# An antibody Fv against 5-carboxymethyl-2-hydroxymuconate isomerase

The surface covered by this antibody Fv was mostly helical, with acidic, basic and small uncharged side chains running along it toward an adjoining loop. It belonged to 5-carboxymethyl-2-hydroxymuconate isomerase from Methylophaga. All structures and binding effects described here were computed, and none is an experimental measurement.

Target sequence: MPHCIIEHSTSTATITTDAALVSTVHQAAIDSLLFEPAHIKTRSIAYQTFQLGDHHSHFIHVTVRLHQGRSEEQKKRLTNLIVERLCTTLPLTDITITAEAIDIDTHAYAKATLV

Starting design: VH: EVQLVESGGGLVQPGGSLRLSCAASGFIFSDFSDNWVRQAPGKGLEWVGEIDTKANSYTTHYAESVKGRFTISRDDSKNSLYLQMNSLKTEDTAVYYCARVLRIEYPDGGYLNFVVPWGQGTTVTVSS VL: DIVMTQTPLSLSVTPGQPASISCKSSQSLLYNGRHNYLNWVLQKPGQSPQRLIYEAKLLDSGVPDRFSGSGSGTDFTLKISRVEAEDVGVYYCMQDYSLYTFGQGTKLEIK

Predicted structure:
């Protein structure tokens, strides 16, 4: 169910890889214990053109879209864990890292699996 | 995974000096606040002092019991923290732990303090 | 300086029963009406301290949900819904509002 979407500057290629970003966020989502691991979908997208008001060289922003019904505390622990793991697992420097959790309306969500 | 390893403990006489080290393994990191915490035999935990980030000019703070005798320093290029202990007293006998704290800012100006898991500590014994 | 006072200083609990530890600070630990800078730390016998709870009630990674924290401002409580043998050790509250101060510790034993 959760979609973990990593948005980052192309400049992050000088300090880490897309594979490392995806792996780190995916594992953090598993470790949160909020989701069935098989339901987690994690991906990244790089922005070639960007400007940062804090004048750091890089940014990473993670959006987790998840089923509504989790408490404020559960979502806060999830976003804290994601930022924590990015900071402690990857060689990140001169960077702003943010994460947010956004509820998916379960009444307006559809899924199909084709084998 | 980030791990902390304390070293440099040993037996020393009152009035002596000792230098403790704390090495962090893992990636080179940015803005951690670094701390020393000690535990005397059979006693509780006591904060010893901190050294702040480069961004905050490596400002130091010390518990009153050690002020003027202990000096905290860090070498970010070696991912290492140090405690220089001078004029040691028998009451300085303790296990010394290093603690690293990453501050993650909330939008409202508050912050999350992420504490790196503590190491095994290093034992300092001050006796004649 | 912020003084942290724990009660009780010792607990003896039958396995499977609940436990509760109180912590009081000499001043409010509540920042901006939202963040309580109060932590619970466990030191198991022969081990290094480990954090269980931060911001009064947020469980640290890997901590079982039988642990819970509550309270705000100056009065805080740690609860274990069902004590297990692995829960033995000394529990400390610790403030990180201004520098760091630990409570005296509460020793938890199984009877």
């Amino acid at each position: 169910m959760p979609h973990c979407i990593i948005e980052h500057s192309t400049s992050t290629a000088t300090i880490t890889t897309d594979a490392a970003l995806v792996s780190t966020v995916h594992q953090a989502a598993i470790d949160s214990l909020l989701f069935e691991p098989a339901h987690i979908k994690t991906r990244s997208i790089a922005y070639q053109t960007f400007q940062l008001g804090d004048h750091h060289s890089h940014f990473i922003h993670v959006t987790v879209r998840l089923h509504q019904g989790r408490s404020e505390e559960q979502k806060k622990r999830l976003t804290n864990l994601i930022v924590e793991r990015l900071c402690t697992t990857l060689p990140l420097t001169d960077i702003t890292i943010t994460a947010e959790a956004i509820d998916i309306d379960t009444h307006a969500y559809a899924k199909a699996t084709l084998v | 995974e980030v791990q902390l390893v304390e070293s440099g403990g040993g037996l020393v006489q009152p009035g002596g000096s000792l230098r403790l080290s704390c090495a962090a393994s893992g990636f080179i990191f940015s803005d951690f606040s670094d701390n020393w915490v000690r535990q005397a035999p059979g006693k509780g935990l006591e904060w010893v002092g901190e050294i702040d980030t480069k961004a905050n000019s490596y400002t130091t703070h010390y518990a009153e019991s050690v002020k003027g005798r202990f000096t905290i320093s860090r070498d970010d290029s070696k991912n290492s923290l140090y405690l220089q202990m001078n004029s040691l007293k028998t009451e300085d006998t303790a296990v010394y732990y290093c603690a690293r704290v990453l501050r993650i800012e909330y939008p409202d100006g508050g912050y999350l303090n992420f504490v790196v898991p503590w190491g095994q500590g290093t034992t300092v014994t001050v006796s004649s | 300086d912020i003084v942290m006072t724990q009660t009780p200083l010792s607990l003896s609990v039958t396995p499977g029963q609940p436990a509760s530890i109180s912590c009081k600070s000499s001043q409010s630990l509540l920042y901006n009406g939202r963040h309580n800078y109060l932590n619970w730390v466990l030191q198991k016998p022969g081990q290094s301290p480990q954090r269980l709870i931060y911001e009064a009630k947020l469980l640290d990674s890997g901590v079982p949900d039988r642990f819970s924290g509550s309270g705000s401002g100056t009065d805080f409580t740690l609860k274990i819904s069902r004590v297990e043998a692995e829960d033995v050790g000394v529990y400390y509250c610790m403030q990180d509002y201004s520098l760091y101060t630990f409570g005296q510790g509460t020793k938890l034993e199984i009877k």

Residues are numbered sequentially along each chain, without an antibody numbering scheme. In the starting model, the light chain met target E73, K76, R77, N80 and R85. The third heavy-chain binding loop, CDR-H3, lay along the same helix from target K76 to T88, and CDR-H1 reached target T89, L90 and P91. Each variant was made from the best design so far, called the incumbent, and compared with it.

## The ends of the interface and the CDR-L2 region

The first variant combined heavy-chain F27→N + light-chain H35→D + light-chain K57→Y. F27 had rested against target T89, L90 and P91, H35 had hydrogen-bonded to target K76, and K57 had lain against target E73 in a salt bridge. The modelled interaction stayed about the same, and the starting design remained the incumbent. Heavy-chain N27 only grazed the target, light-chain D35 formed a salt bridge with target K76, and light-chain Y57 touched target E73 without pairing charges. Gains and losses may have cancelled, but the combination did not separate them.

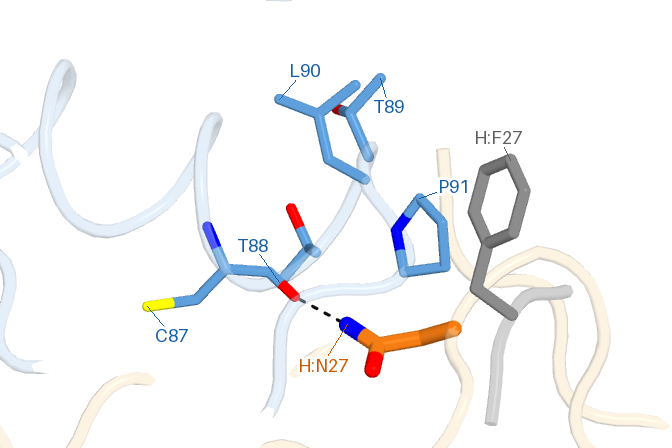
Heavy-chain F27→N beside target C87 to P91, with the old side chain in gray, the new one in orange and target residues in blue. In every panel, a dashed line is a polar contact in that particular model; only those that persist from model to model count as bonds in the text.

Light-chain K57→S shortened the side chain that had paired with target E73. Predicted binding was essentially unchanged, and the mutation was set aside. Serine hydrogen-bonded to the same glutamate, which suggested that a positive charge was not needed here. Salt bridges exposed to water often contribute little net energy.

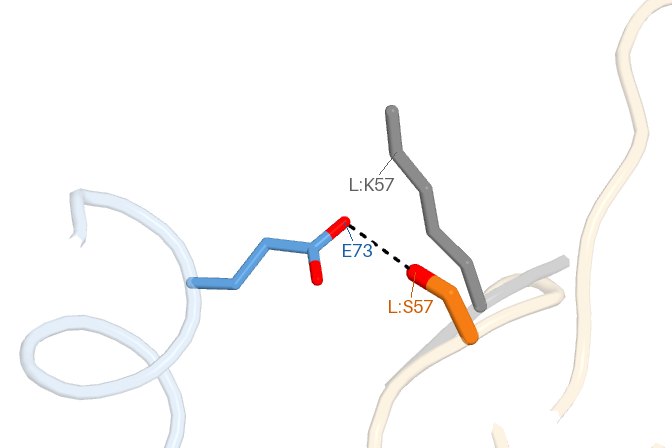
Light-chain K57→S next to target E73.

Light-chain Y54→G removed a framework side chain that had hydrogen-bonded to target N80. This variant was expected to bind about as well as the incumbent, which stayed in place. Glycine made no lasting contact with the target, so the hydrogen bond appeared dispensable.

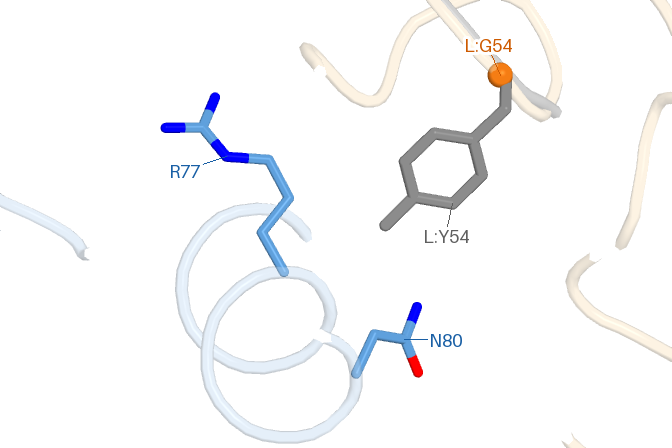
Light-chain Y54→G with target R77 and N80.

Light-chain L59→Y altered a residue that had both leaned on target R77 and made a backbone hydrogen bond with it. The exchange had little effect on predicted binding and was not kept. Tyrosine still lay against the arginine, although the hydrogen bond was gone. Its broad ring may have made up the difference.

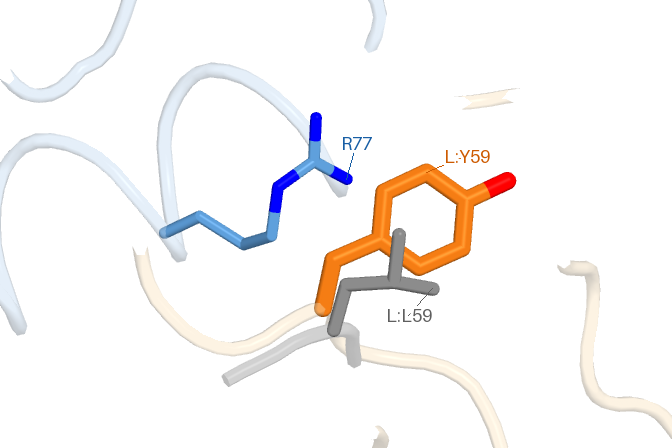
Light-chain L59→Y beside target R77.

## CDR-H3 and the light chain beside it

Heavy-chain L102→D put a carboxylate where leucine had sat against target C87. It was predicted to weaken binding greatly and was rejected. The Fv could no longer be placed reliably on the target, so no new contacts could be assigned. A likely cause was the cost of removing water from a charged group beside a cysteine that offered no opposite charge.

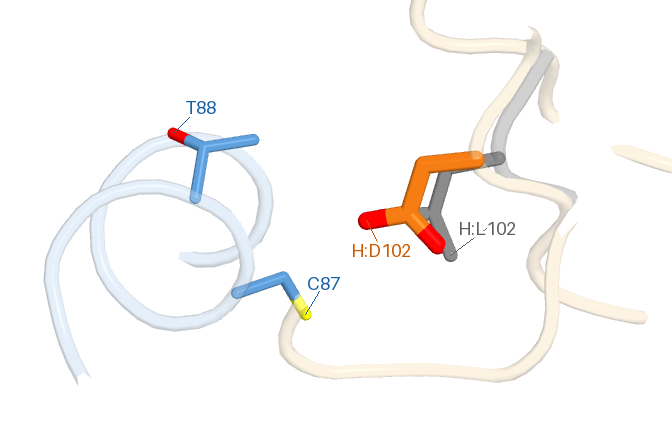
Heavy-chain L102→D, laid onto the earlier design's pose, with target C87 and T88.

Light-chain Y54→L exchanged the tyrosine that bonded to target N80 for a branched aliphatic residue. The modelled interaction became far weaker, with no dependable binding arrangement, and the incumbent stood. Loss of the hydrogen bond could not explain this, because glycine had lost it too. Leucine's shape may have disturbed neighbouring residues in a way that neither a flat ring nor an empty space did, but the contacts left the cause unresolved.

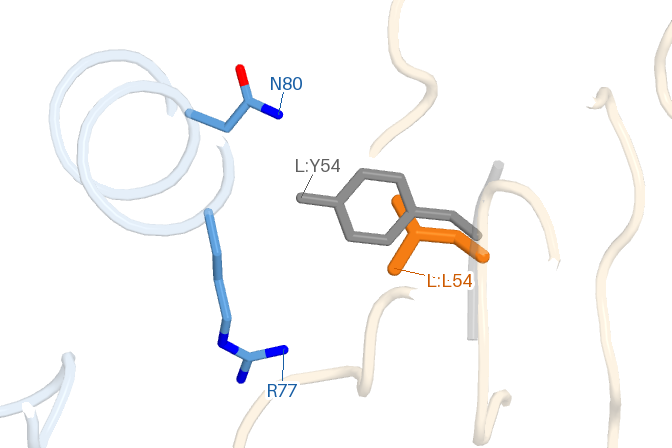
Light-chain Y54→L with target R77 and N80.

Light-chain S98→E added a negative charge in CDR-L3, where serine had made no persistent target contact. Binding was predicted to hold level, and the serine was retained. Glutamate also failed to engage the target, presumably because this position lay too far away.

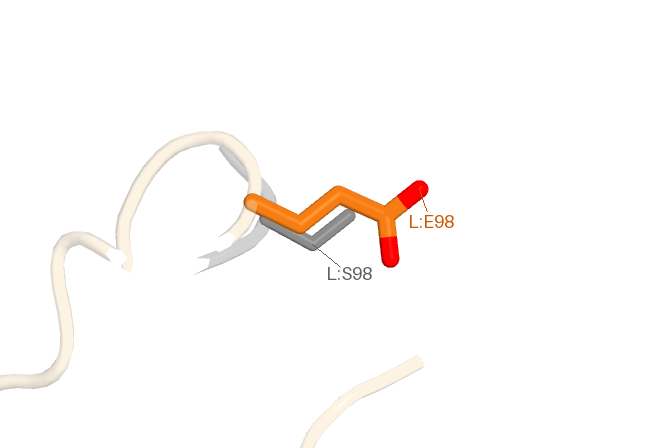
Light-chain S98→E, with no target residue near enough to draw.

## CDR-H1 and the target loop

Heavy-chain F27→Y added a hydroxyl to the ring that rested on target T89, L90 and P91. The modelled interaction was neither clearly stronger nor weaker, so the incumbent was unchanged. Tyrosine kept those contacts, and nearby heavy-chain F29 came against target C87 and T88. Additional contact in this region evidently did not guarantee a predicted gain.

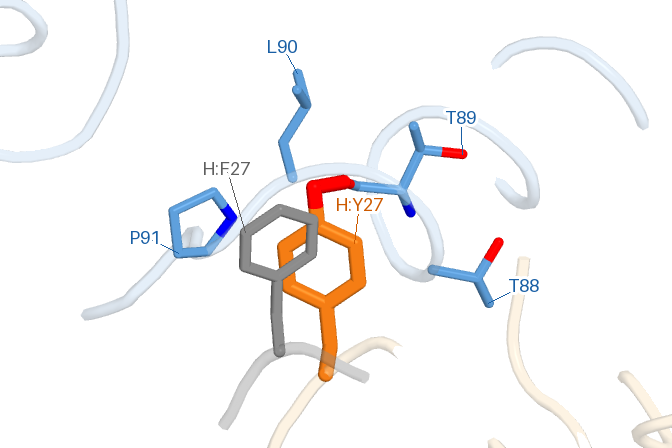
Heavy-chain F27→Y alongside target T88, T89, L90 and P91.

Heavy-chain F27→W placed a larger ring at the same site by target T89 to P91. The variant was expected to be a comparable binder and was not adopted. Tryptophan settled on target T88, while heavy-chain I28 took over contact with target L90 and P91. With asparagine, tyrosine and tryptophan all tolerated, this edge seemed able to adjust to quite different side chains.

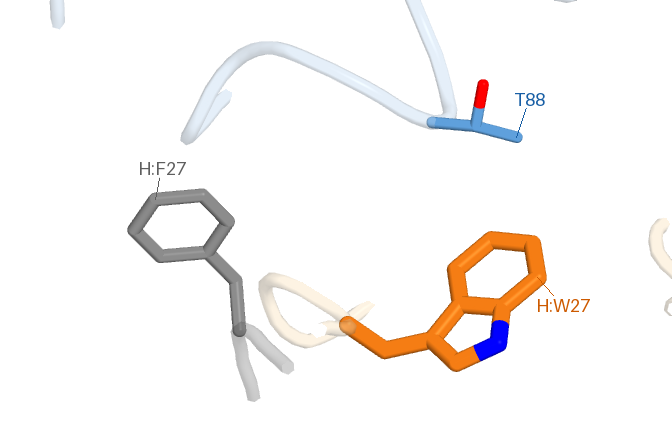
Heavy-chain F27→W near target T88, with the old binder laid onto the new pose.

Heavy-chain D34→M changed a CDR-H1 residue that had no stable contact with the target. The mutation was predicted to strengthen binding, and this variant became the incumbent. Methionine did not engage the target either, but contacts shifted elsewhere. Heavy-chain I28 gained target P91 and heavy-chain L102 gained target E84, while heavy-chain F27 left target L90 and P91 and heavy-chain F114 left target T88. In antibodies this position commonly holds an inward-facing hydrophobic residue, so methionine may have supported the loop better than a buried acid.

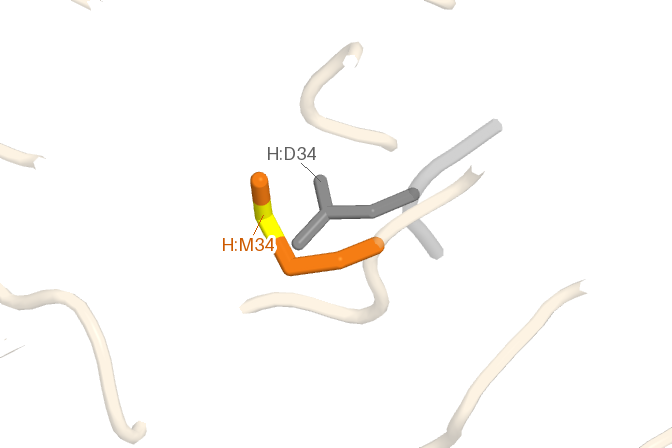
Heavy-chain D34→M, with no target residue close enough to appear.

## The heavy chain along the target helix

With heavy-chain M34 in place, heavy-chain F32→V reduced an aromatic residue that had only brushed target C87. The result was expected to be a much weaker binder and was discarded. Its position on the target became uncertain. So light a contact hardly explained the loss, and the ring may instead have braced the binding loops from within.

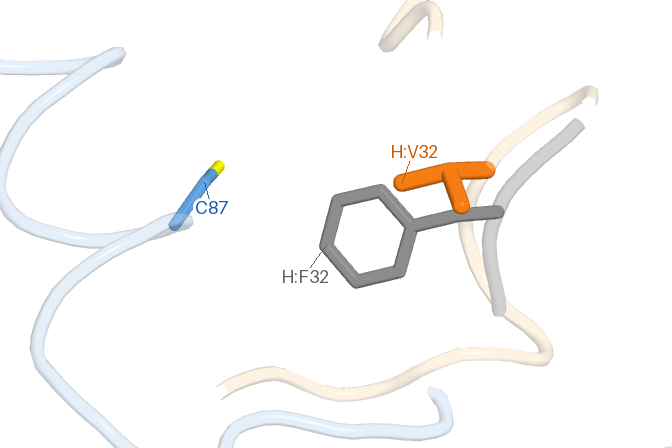
Heavy-chain F32→V, laid onto the earlier design's pose, near target C87.

Heavy-chain R100→T replaced an arginine at the base of CDR-H3 that had made glancing contact with target T88. Predicted binding weakened sharply, and the arginine stayed. No trustworthy model of the complex emerged. Arginine at this position often helps organize CDR-H3, a role that a short, neutral threonine might not have filled.

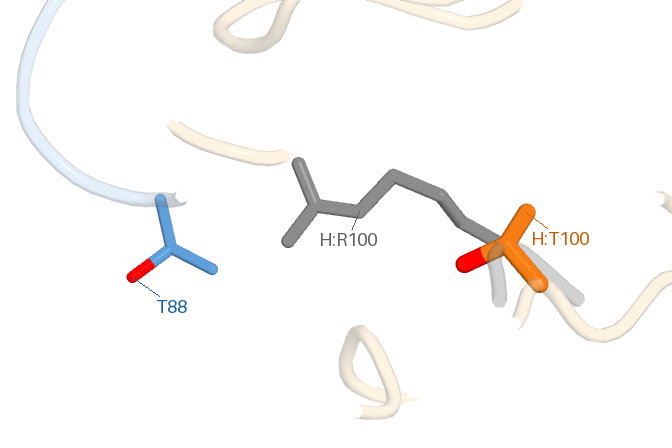
Heavy-chain R100→T, laid onto the earlier design's pose, near target T88.

Heavy-chain Y106→T changed a residue that had lain against target K76 and hydrogen-bonded to target N80. The modelled interaction got much weaker, leaving the incumbent as it was. The variant had no well-defined placement. Threonine retained a hydroxyl, but probably lacked both the reach to deliver it to the asparagine and the surface to cover the lysine's aliphatic stem.

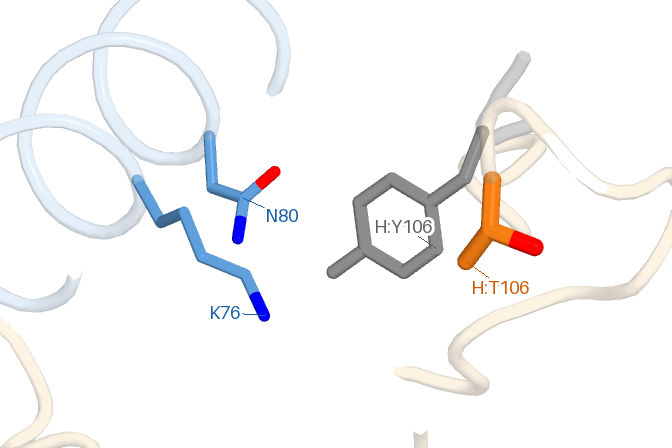
Heavy-chain Y106→T with target K76 and N80.

## The loop at the edge of the site

Another variant combined heavy-chain I28→D + heavy-chain D31→N + light-chain S98→E. I28 had contacted target P91 and T93, D31 had hydrogen-bonded to target T93, and S98 had no regular partner on the target. Together the mutations left predicted binding about where it was, and none was carried forward. Heavy-chain D28 merely skimmed target L92 and T93, heavy-chain N31 bonded to the backbone of target L92, and heavy-chain F32 gained contact with target T88. Light-chain E98 again stayed clear. The new contacts may have offset the loss of the isoleucine, though no individual effect could be assigned.

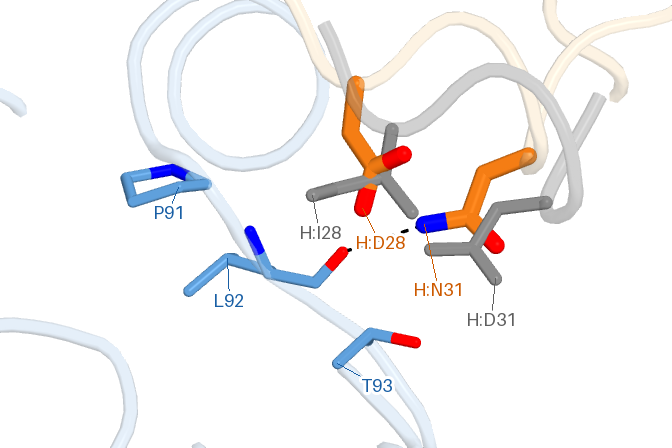
Heavy-chain I28→D + D31→N beside target P91, L92 and T93.

## The charged and polar face of the helix

Heavy-chain V116→K introduced a long, basic side chain at a CDR-H3 position where valine had not engaged the target. The modelled interaction grew stronger, and the variant took over as incumbent. Lysine formed a salt bridge with target E84. That glutamate had been flanked by hydrophobic CDR-H3 residues and lay near the like charge of light-chain D60, so a positive partner probably made it easier to accommodate.

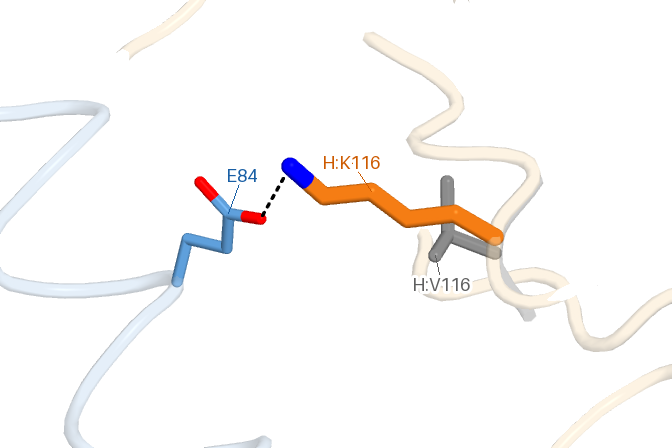
Heavy-chain V116→K with target E84.

Light-chain D60→Y removed the negative charge that sat close to target E84. No appreciable change in binding was predicted, and the aspartate was kept. Tyrosine made no sustained target contact, while light-chain R51 gained a salt bridge to the glutamate. Heavy-chain K116 may already have eased the repulsion enough that further help added little.

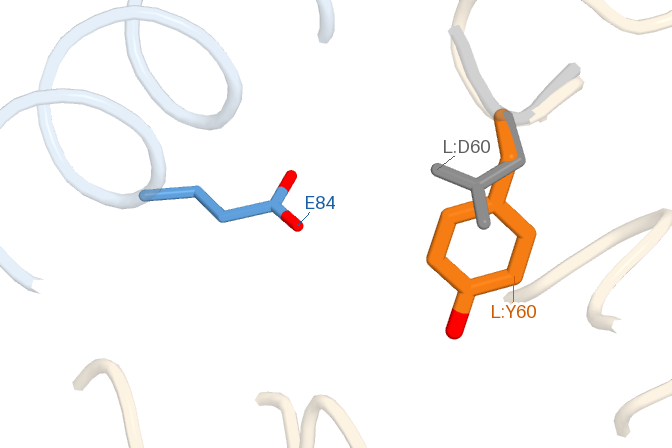
Light-chain D60→Y with target E84.

Heavy-chain A55→S + heavy-chain L112→V + light-chain K57→S altered three separate loops. A55 in CDR-H2 had made no regular target contact, L112 had rested on target N80, and K57 had formed the salt bridge with target E73. This variant was expected to be a stronger binder and became the incumbent. Neither heavy-chain S55 nor V112 held a contact with the target, and light-chain S57 hydrogen-bonded to target E73. These contacts did not explain the gain. Light-chain K57→S alone had been neutral in the starting design, and neither heavy-chain mutation was tested separately, so the credit belonged to the set.

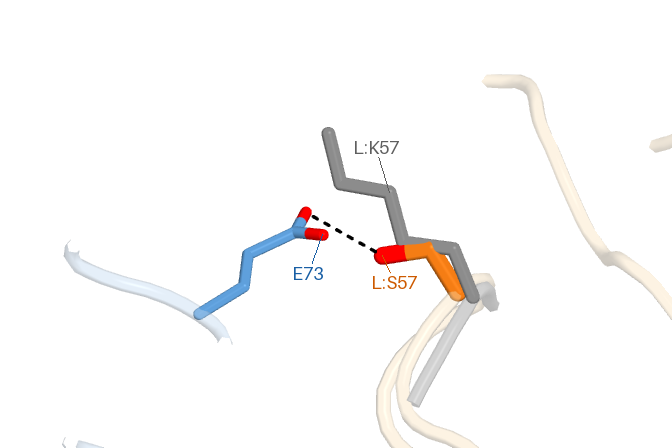
Light-chain K57→S, part of the combined variant, beside target E73.

## The complete interface

The best design overall carried heavy-chain D34→M + A55→S + L112→V + V116→K together with light-chain K57→S. It was predicted to bind far more strongly than the starting design, and its interface was modelled with confidence.

Final design: VH: EVQLVESGGGLVQPGGSLRLSCAASGFIFSDFSMNWVRQAPGKGLEWVGEIDTKSNSYTTHYAESVKGRFTISRDDSKNSLYLQMNSLKTEDTAVYYCARVLRIEYPDGGYVNFVKPWGQGTTVTVSS VL: DIVMTQTPLSLSVTPGQPASISCKSSQSLLYNGRHNYLNWVLQKPGQSPQRLIYEASLLDSGVPDRFSGSGSGTDFTLKISRVEAEDVGVYYCMQDYSLYTFGQGTKLEIK

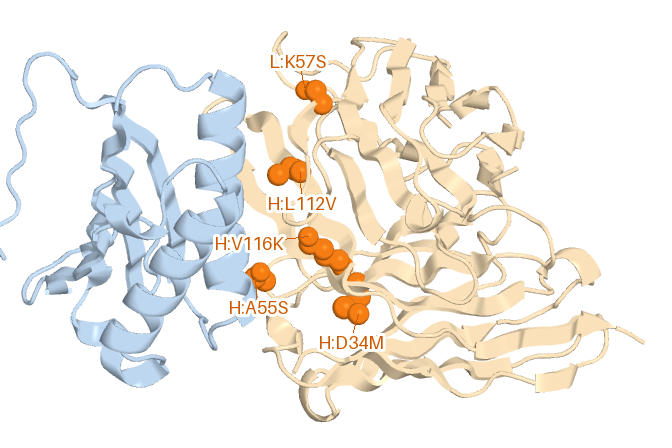
The whole final complex, with the target in pale blue, the binder in pale orange and side chains that differ from the start as orange spheres.

The predictions favored a binder that covered the target helix with hydrophobic and aromatic CDR-H3 side chains. Heavy-chain L102 lay on target E84 and C87, and heavy-chain Y106 spanned target K76 and N80 while hydrogen-bonding to the latter. Heavy-chain I104 and F114 completed this surface around target E84, although neither was varied. A positive residue at heavy-chain 116 gave that glutamate a partner. Behind these contacts, the models preferred methionine to aspartate at heavy-chain 34, along with an aromatic ring at heavy-chain 32 and arginine at heavy-chain 100, probably to hold the loops in shape.

The light chain supplied mainly polar partners. In the final model, light-chain R34 paired with target E72, light-chain H35 and E55 met target K76, and light-chain S61 bonded to target R85, while light-chain L58 covered target E73, K76 and R77. Serine at light-chain 57 sufficed for target E73. Heavy-chain 27 and light-chain 59, 60 and 98 tolerated the substitutions tried.

The predictions argued against an acid at heavy-chain 102, against short, branched replacements at heavy-chain 32, 100 and 106, and against leucine at light-chain 54, even though glycine was tolerated there. They favored keeping the large side chains on and behind the helix contact, and meeting target E84 with a positive charge.